Refining a nanobody against an Enterococcus GyrI-like protein

The surface this nanobody covers is a helical face of the target, where methionines lie beside a glutamate and histidines, bordered by strands and loops. The target is a GyrI-like small molecule binding domain-containing protein from Enterococcus. All structures and binding changes here are computed, not measured.

Target sequence: MFEPTKPRHSDVPFDVVPEHMQQEIWHMIFMRPMKGLPLTSPQRFHFFKNKIAGTLSVVYSQSDPYFSDGITAPYVEAYKDIEFPKAMYVYDDGNELLMTLDEKPV

Starting nanobody: QVQLVESGGGLVQAGGSLRLSCAASGFNASTLPMAWYRQAPGKEREWVAAIFSFFRSTKYADSVKGRFTISRDNAKNTVYLQMNSLKPEDTAVYYCYVFPDDPYWGQGTQVTVSA

Computed backbone of the complex, before any changes:
């Protein structure tokens, strides 16, 4: 049901999560190991800045079946003042996939 | 039009090495994540490695960690998979993969590892 060929939409402003970061987050969903693990809605993303190390970490997960992983990258000077959201979600609404900051009812 | 062309496959003895290449056209390979997948006879296609542009990071399947390295040459618009310490279970057709708006696969390159 959570298929990579569904239309993808985002209502997350680019000054909240930069466009190319949103693009790479989409790919984190679809470039995972596919060893029979179904992708389920929602996909959850949590952002963590480490100002001492100069890094941004994104922890991404799903609940059932449970999966969690993370990626850490240095952030460039242009992003040092961006206040990333605490959480971001990707939902499957049946016809399309929606990236949003709004946690929807289960 | 997006095109991916794999090359570098062949027959190699266990313990040997190969380097696969994925020449990309129709998009800038340095701006999108790219991945390698493989498919052994009678098995489903499985993910092997990915390289991310913005996060400047690589990820590997557990079965290949420490043996395989994914890398990118932006000047040649090409992604590589360096395969070391090859095992017979690495025998498969290897596919390059990118997903701009739709998924695109290369035609694949055969890797055969003999005992």
């Amino acid at each position: 049901m959570f298929e990579p060929t569904k239309p993808r939409h985002s209502d997350v402003p680019f000054d909240v999560v930069p466009e190319h970061m949103q693009q790479e987050i989409w790919h984190m969903i679809f470039m995972r190991p596919m060893k029979g693990l179904p992708l389920t809605s929602p996909q959850r993303f949590h952002f963590f800045k480490n100002k001492i190390a100069g890094t941004l970490s994104v922890v991404y997960s799903q609940s059932d079946p449970y999966f969690s992983d993370g990626i850490t990258a240095p952030y460039v000077e242009a992003y040092k003042d961006i206040e990333f959201p605490k959480a971001m979600y990707v939902y499957d609404d049946g016809n399309e996939l929606l990236m949003t900051l709004d946690e929807k009812p289960v | 039009q997006v095109q991916l062309v794999e090359s570098g496959g062949g027959l190699v003895q266990a313990g040997g090495s190969l380097r696969l290449s994925c020449a990309a056209s129709g998009f800038n390979a340095s701006t999108l994540p790219m991945a390698w997948y493989r498919q052994a006879p009678g098995k489903e296609r499985e993910w092997v490695a990915a390289i991310f542009s913005f996060f400047r990071s690589t990820k590997y399947a557990d079965s290949v960690k420490g043996r395989f390295t994914i890398s990118r040459d932006n000047a040649k618009n090409t992604v590589y998979l360096q395969m070391n310490s090859l095992k017979p279970e690495d025998t498969a057709v290897y596919y390059c993969y990118v997903f701009p708006d739709d998924p695109y696969w290369g035609q694949g390159t055969q890797v055969t590892v003999s005992a």

Numbering is sequential along each chain, with no antibody scheme. Every replacement is made in the binder, on the working design, meaning the best so far.

1. Problem: Is Phe99→Leu in CDR3 a predicted gain, loss or wash? Solution: A gain, and it is kept. Leucine retains phenylalanine's contacts with target Pro4 and Arg8, adds target His27 and Phe30, and makes a backbone hydrogen bond to His27. Binder Asp101 gains a backbone bond to target Arg8, and binder Pro103 meets target Pro4. The smaller side chain may let the loop settle closer.

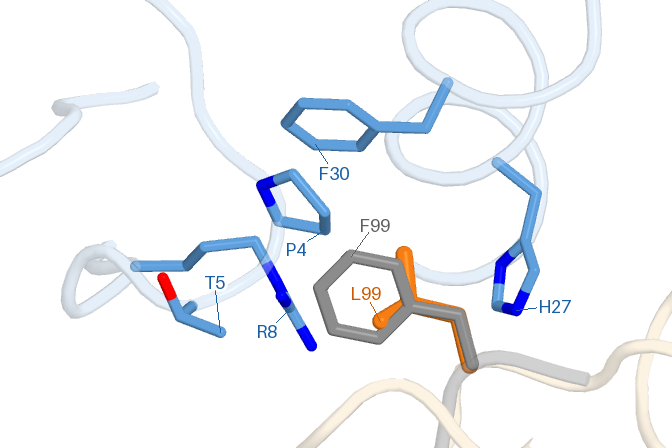
Phe99→Leu, with the old side chain gray, the new one orange, and target Pro4, Arg8, His27 and Phe30 blue. Here and below, any dashes link polar atoms that lie close in one sampled model; a bond that most other predictions lack is treated as absent in the text.

2. Problem: Is Phe54→Thr + Phe55→Leu in CDR2 predicted to strengthen or weaken binding? Solution: To weaken it greatly, leaving no reliable placement. Binder Phe54 lies against target Met21, Glu24 and Tyr79, while binder Phe55 reaches a hydrophobic patch including target Met28, Val58 and Ile71. Smaller side chains probably cover these surfaces poorly.

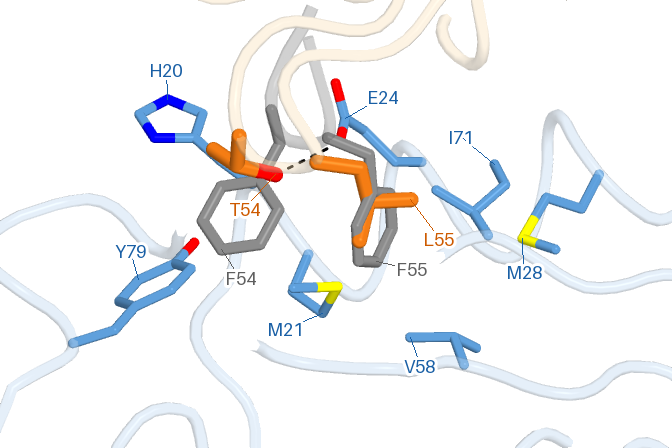
Phe54→Thr + Phe55→Leu near target Met21, Glu24, Met28 and Tyr79.

3. Problem: Which prediction fits Ser53→Tyr + Phe55→Arg: better, worse or tie? Solution: Far worse, with no dependable complex. Both original residues make backbone hydrogen bonds to target Glu24. Burying arginine's charge in the hydrophobic patch could be costly, though the bulkier tyrosine may also contribute.

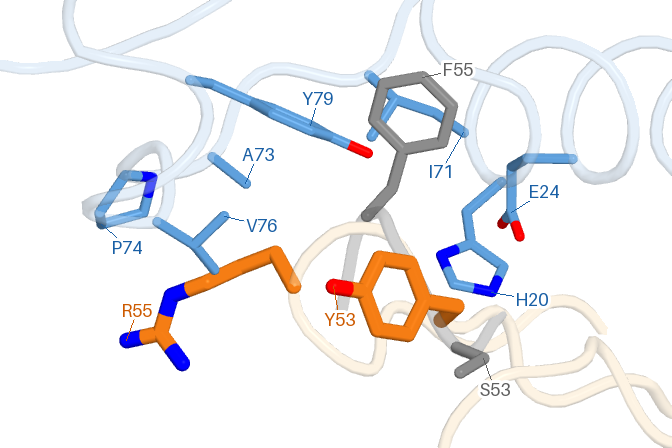
Ser53→Tyr + Phe55→Arg near target Glu24, Ile71 and Ala73.

4. Problem: What is the expected outcome of Leu99→Pro + Asp101→Phe? Solution: Probably diminished binding. Proline touches only target His27, and phenylalanine finds no steady partner. Backbone bonds to target His27 and Arg8 disappear, as do binder Pro103's contacts. Proline's rigid backbone may reshape CDR3, but neither replacement is tested alone.

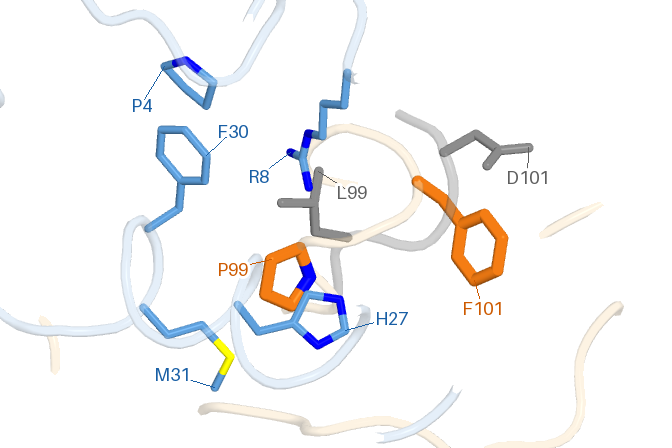
Leu99→Pro + Asp101→Phe near target Arg8, His27 and Phe30.

5. Problem: Is the modelled effect of Ser53→Lys + Phe54→Tyr on affinity positive, negative or null? Solution: Positive, and both join the working design. The backbone bonds to target Glu24 persist. Tyrosine, an aromatic ring with a hydroxyl, trades target Met21 for contact and a hydrogen bond with target His20. Binder Phe55 shifts from target Ile71 and Ala73 to Ile25, Phe47 and Leu56, while binder Phe52 leaves target His27. Better hydrophobic burial may explain the pair's gain.

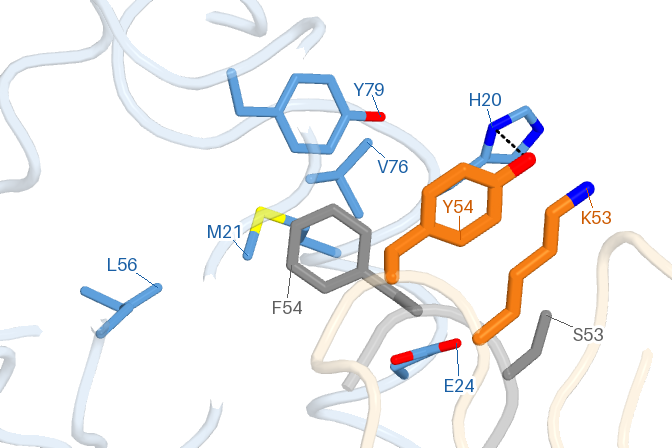
Ser53→Lys + Phe54→Tyr near target His20, Glu24 and Tyr79.

6. Problem: A quick check on Tyr54→Thr + Phe55→Leu: predicted gain, loss or wash? Solution: A large loss, and the binder's position becomes uncertain. Removing the rings probably leaves gaps beside target His20 and Tyr79 and in the hydrophobic patch around target Met28.

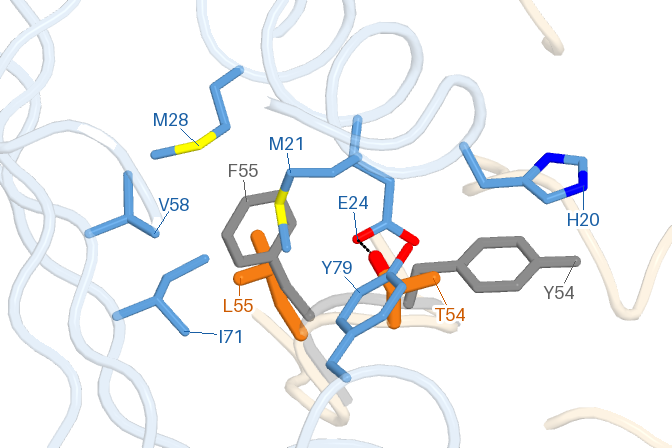
Tyr54→Thr + Phe55→Leu near target His20, Glu24, Met28 and Tyr79.

7. Problem: Is Pro103→Lys in CDR3 predicted to strengthen or weaken binding? Solution: To weaken it sharply, with no trustworthy arrangement. Proline rests against target Pro4 and Thr5. Flexible, charged lysine may sacrifice both that fit and the loop's shape.

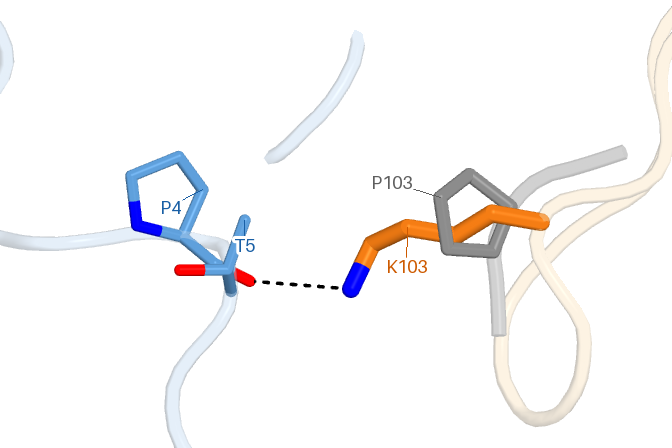
Pro103→Lys beside target Pro4 and Thr5.

8. Problem: Is Pro33→Leu + Ser57→Arg computed to be better, worse or tied? Solution: Much worse, without a reliable binding mode. In CDR1, binder Pro33 meets target Glu24, His27 and Met31; in CDR2, binder Ser57 meets target Ile71. Either site may lack room for a larger residue.

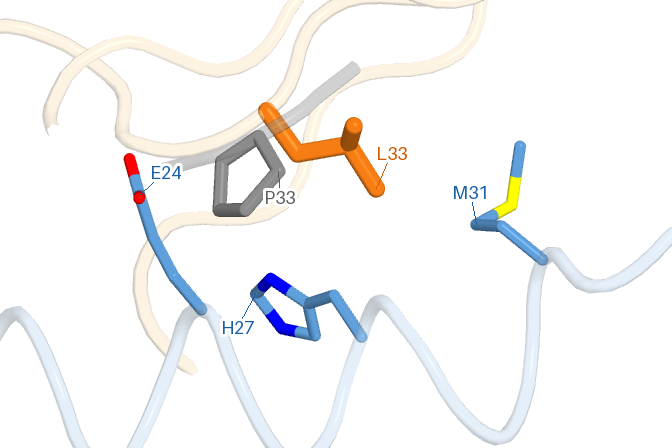
Pro33→Leu beside target Glu24, His27 and Met31.

9. Problem: What is expected of Phe55→Trp + Asp101→Arg? Solution: Probably greatly diminished binding, and no convincing complex emerges. Tryptophan may overfill the patch that phenylalanine occupies, while arginine brings positive charge to a position whose backbone bonds to the positive target Arg8. Their effects cannot be separated.

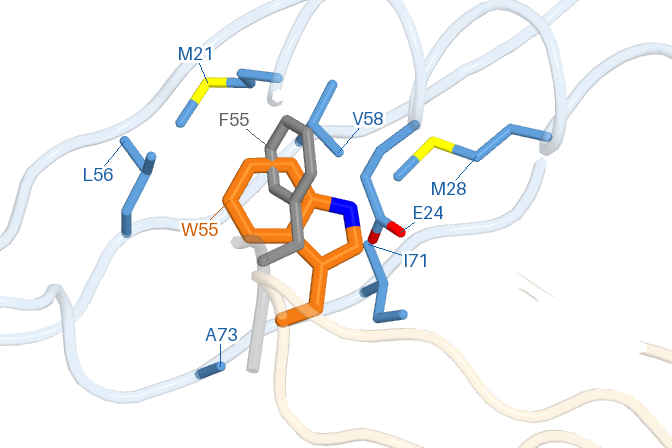
Phe55→Trp among target Met21, Met28, Leu56 and Val58.

10. Problem: Is the predicted effect of Asp101→Asn positive, negative or null? Solution: About null, so the working design stands. The backbone bond to target Arg8 survives, suggesting that it needs no negative side chain. Binder Arg56 gains a hydrogen bond to the backbone of target Pro74, without evident benefit.

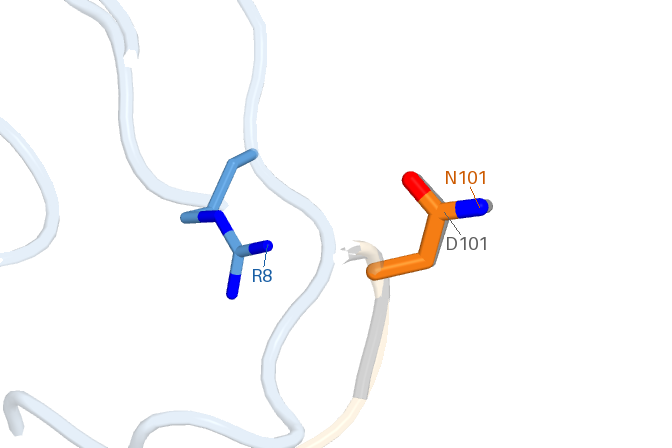
Asp101→Asn beside target Arg8.

11. Problem: Is Phe52→Leu + Pro103→Ser a modelled gain, loss or wash? Solution: A large loss, with the binder no longer placed reliably. Binder Phe52 covers target Glu24, Met28, Met31 and Ile71, and binder Pro103 meets target Pro4 and Thr5. Losing these rings may loosen CDR2, CDR3 or both.

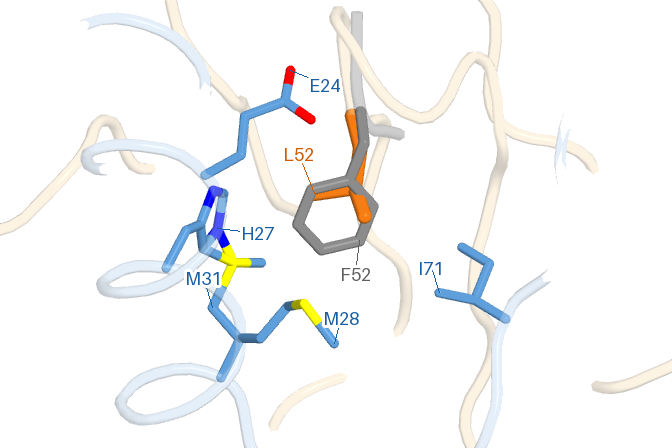
Phe52→Leu near target Glu24, Met28, Met31 and Ile71.

12. Problem: Is Tyr97→Trp in CDR3 predicted to strengthen or weaken binding? Solution: To strengthen it, and it carries forward. Tyrosine touches only target Met31, whereas tryptophan also reaches target His27 and Phe30. Binder Ala50 now meets target Met31 too. The broader nonpolar contact apparently outweighs a lost hydrogen bond from binder Tyr37 to the backbone of target Phe30.

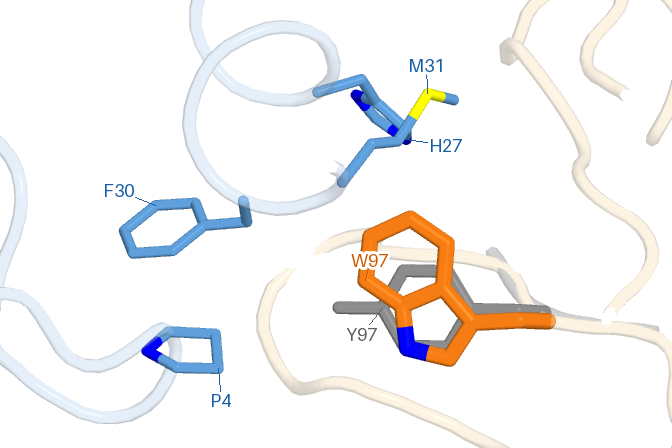
Tyr97→Trp beside target His27, Phe30 and Met31.

13. Problem: Which prediction fits Met34→Thr + Asp101→Asn: better, worse or tie? Solution: Better, and both are kept. Binder position 34 in CDR1 has no steady target contact before or after, and asparagine preserves the backbone bond to target Arg8, so contacts do not explain the gain. Trial 10 points toward threonine as the cause, though it tests asparagine in an earlier design.

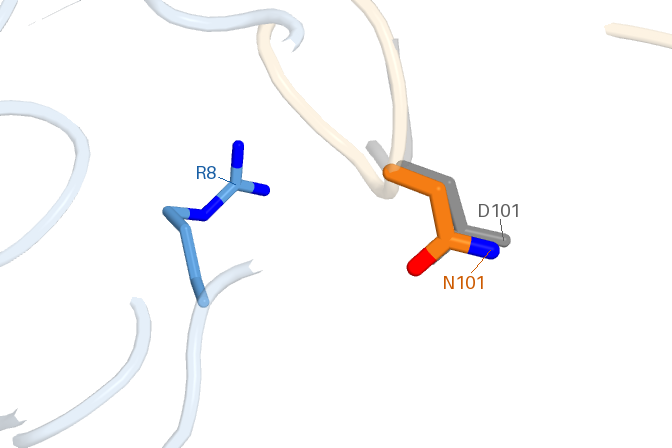
Asp101→Asn next to target Arg8.

14. Problem: What is the expected outcome of Phe52→Tyr + Lys59→Arg in CDR2? Solution: Probably much diminished binding. Tyrosine keeps phenylalanine's contacts and adds a hydrogen bond to target His27. Arginine keeps the salt bridge to target Asp69 but loses lysine's bond to the backbone of target Gly70 and its contact with target Ile71, which binder Ser57 also leaves. These losses may outweigh the new bond.

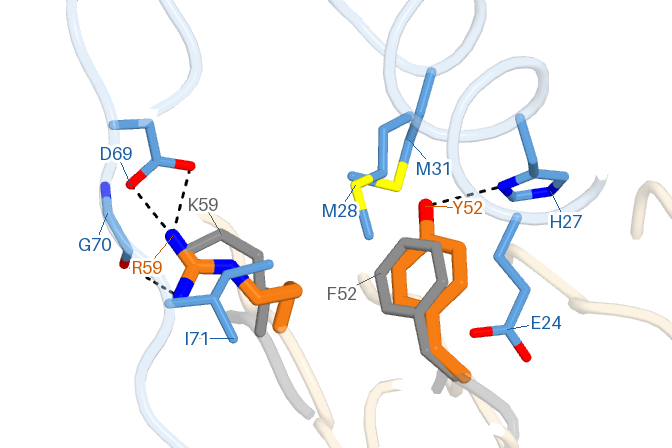
Phe52→Tyr + Lys59→Arg near target His27, Asp69, Gly70 and Ile71.

15. Problem: Is the computed effect of Arg56→Pro + Pro103→His positive, negative or null? Solution: Strongly negative, with no dependable placement. Binder Arg56 in CDR2 bonds to the backbone of target Pro74 and Tyr75 and leans on target Pro74 and Val76. Proline cannot donate those bonds, and histidine may separately disturb the fit against target Pro4 and Thr5.

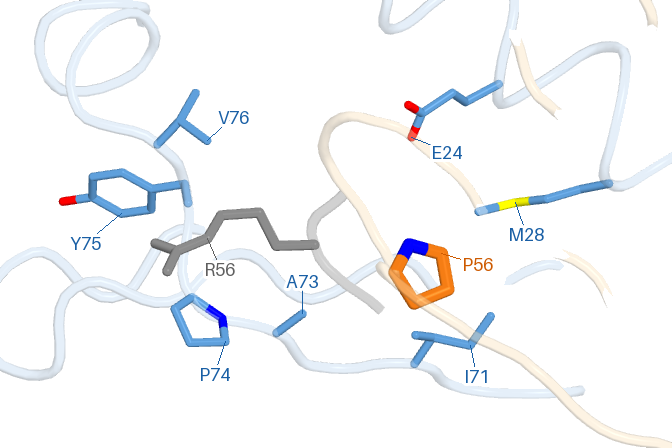
Arg56→Pro near target Pro74, Tyr75 and Val76.

16. Problem: A quick check on Lys59→Leu: predicted gain, loss or wash? Solution: A large loss, leaving the complex uncertain. Leucine can form neither the salt bridge to target Asp69 nor the hydrogen bond to target Gly70. Together with trial 14, this suggests that lysine's charge matters, and possibly its shape.

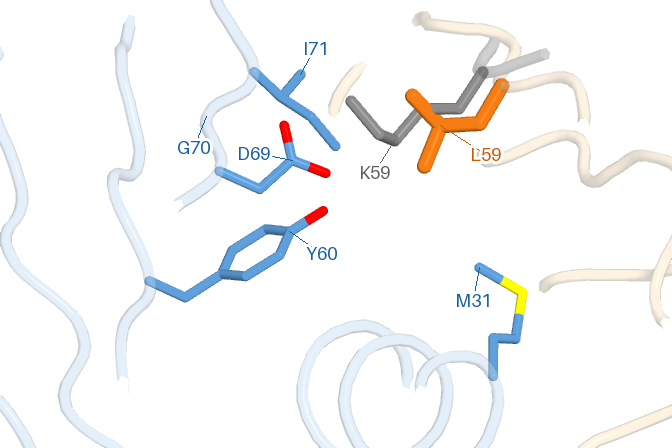
Lys59→Leu beside target Asp69, Gly70 and Ile71.

17. Problem: Is Tyr54→Thr predicted to strengthen or weaken binding? Solution: To weaken it greatly. Threonine retains target His20, Glu24 and Tyr79, and even adds target Met21 and another hydrogen bond to Glu24. However, binder Thr31 loses target His20, and binder Phe55 loses target Phe47 and Leu56. An aromatic ring here may help seat its neighbors.

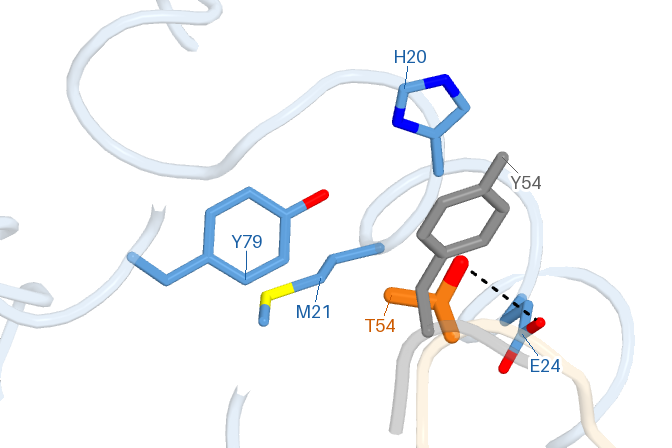
Tyr54→Thr near target His20, Met21, Glu24 and Tyr79.

The best design, from trial 13, carries Met34→Thr + Ser53→Lys + Phe54→Tyr + Tyr97→Trp + Phe99→Leu + Asp101→Asn. It is predicted to bind far better than the start, with a confidently modelled interface.

Final nanobody: QVQLVESGGGLVQAGGSLRLSCAASGFNASTLPTAWYRQAPGKEREWVAAIFKYFRSTKYADSVKGRFTISRDNAKNTVYLQMNSLKPEDTAVYYCWVLPNDPYWGQGTQVTVSA

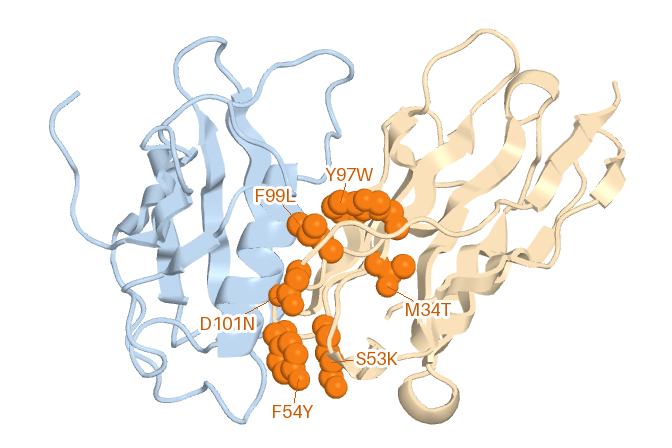
The final complex, with the target pale blue, the binder pale orange and the changed side chains as orange spheres.

The predictions favor a binder whose CDR2 backbone bonds to target Glu24 and whose aromatic side chains cover the surrounding helix: Phe52 over target Met28 and Met31, Tyr54 beside target His20 and Tyr79, and Phe55 in the hydrophobic patch. At the edges, they favor positively charged hydrogen bond donors, with binder Lys59 at target Asp69 and Gly70 and, less certainly, binder Arg56 at the backbone of target Pro74 and Tyr75.

In CDR3, they favor broad Trp97 and smaller, aliphatic Leu99 around target Phe30, with binder Pro103 against the target's N-terminal segment. Binder position 101 reaches target Arg8 through its backbone and accepts aspartate or asparagine. The clearest things to avoid in the binder are threonine at 54, leucine at 59 and lysine at 103. Replacing binder Phe52 or Phe55 is also disfavored, though that evidence comes only from paired replacements.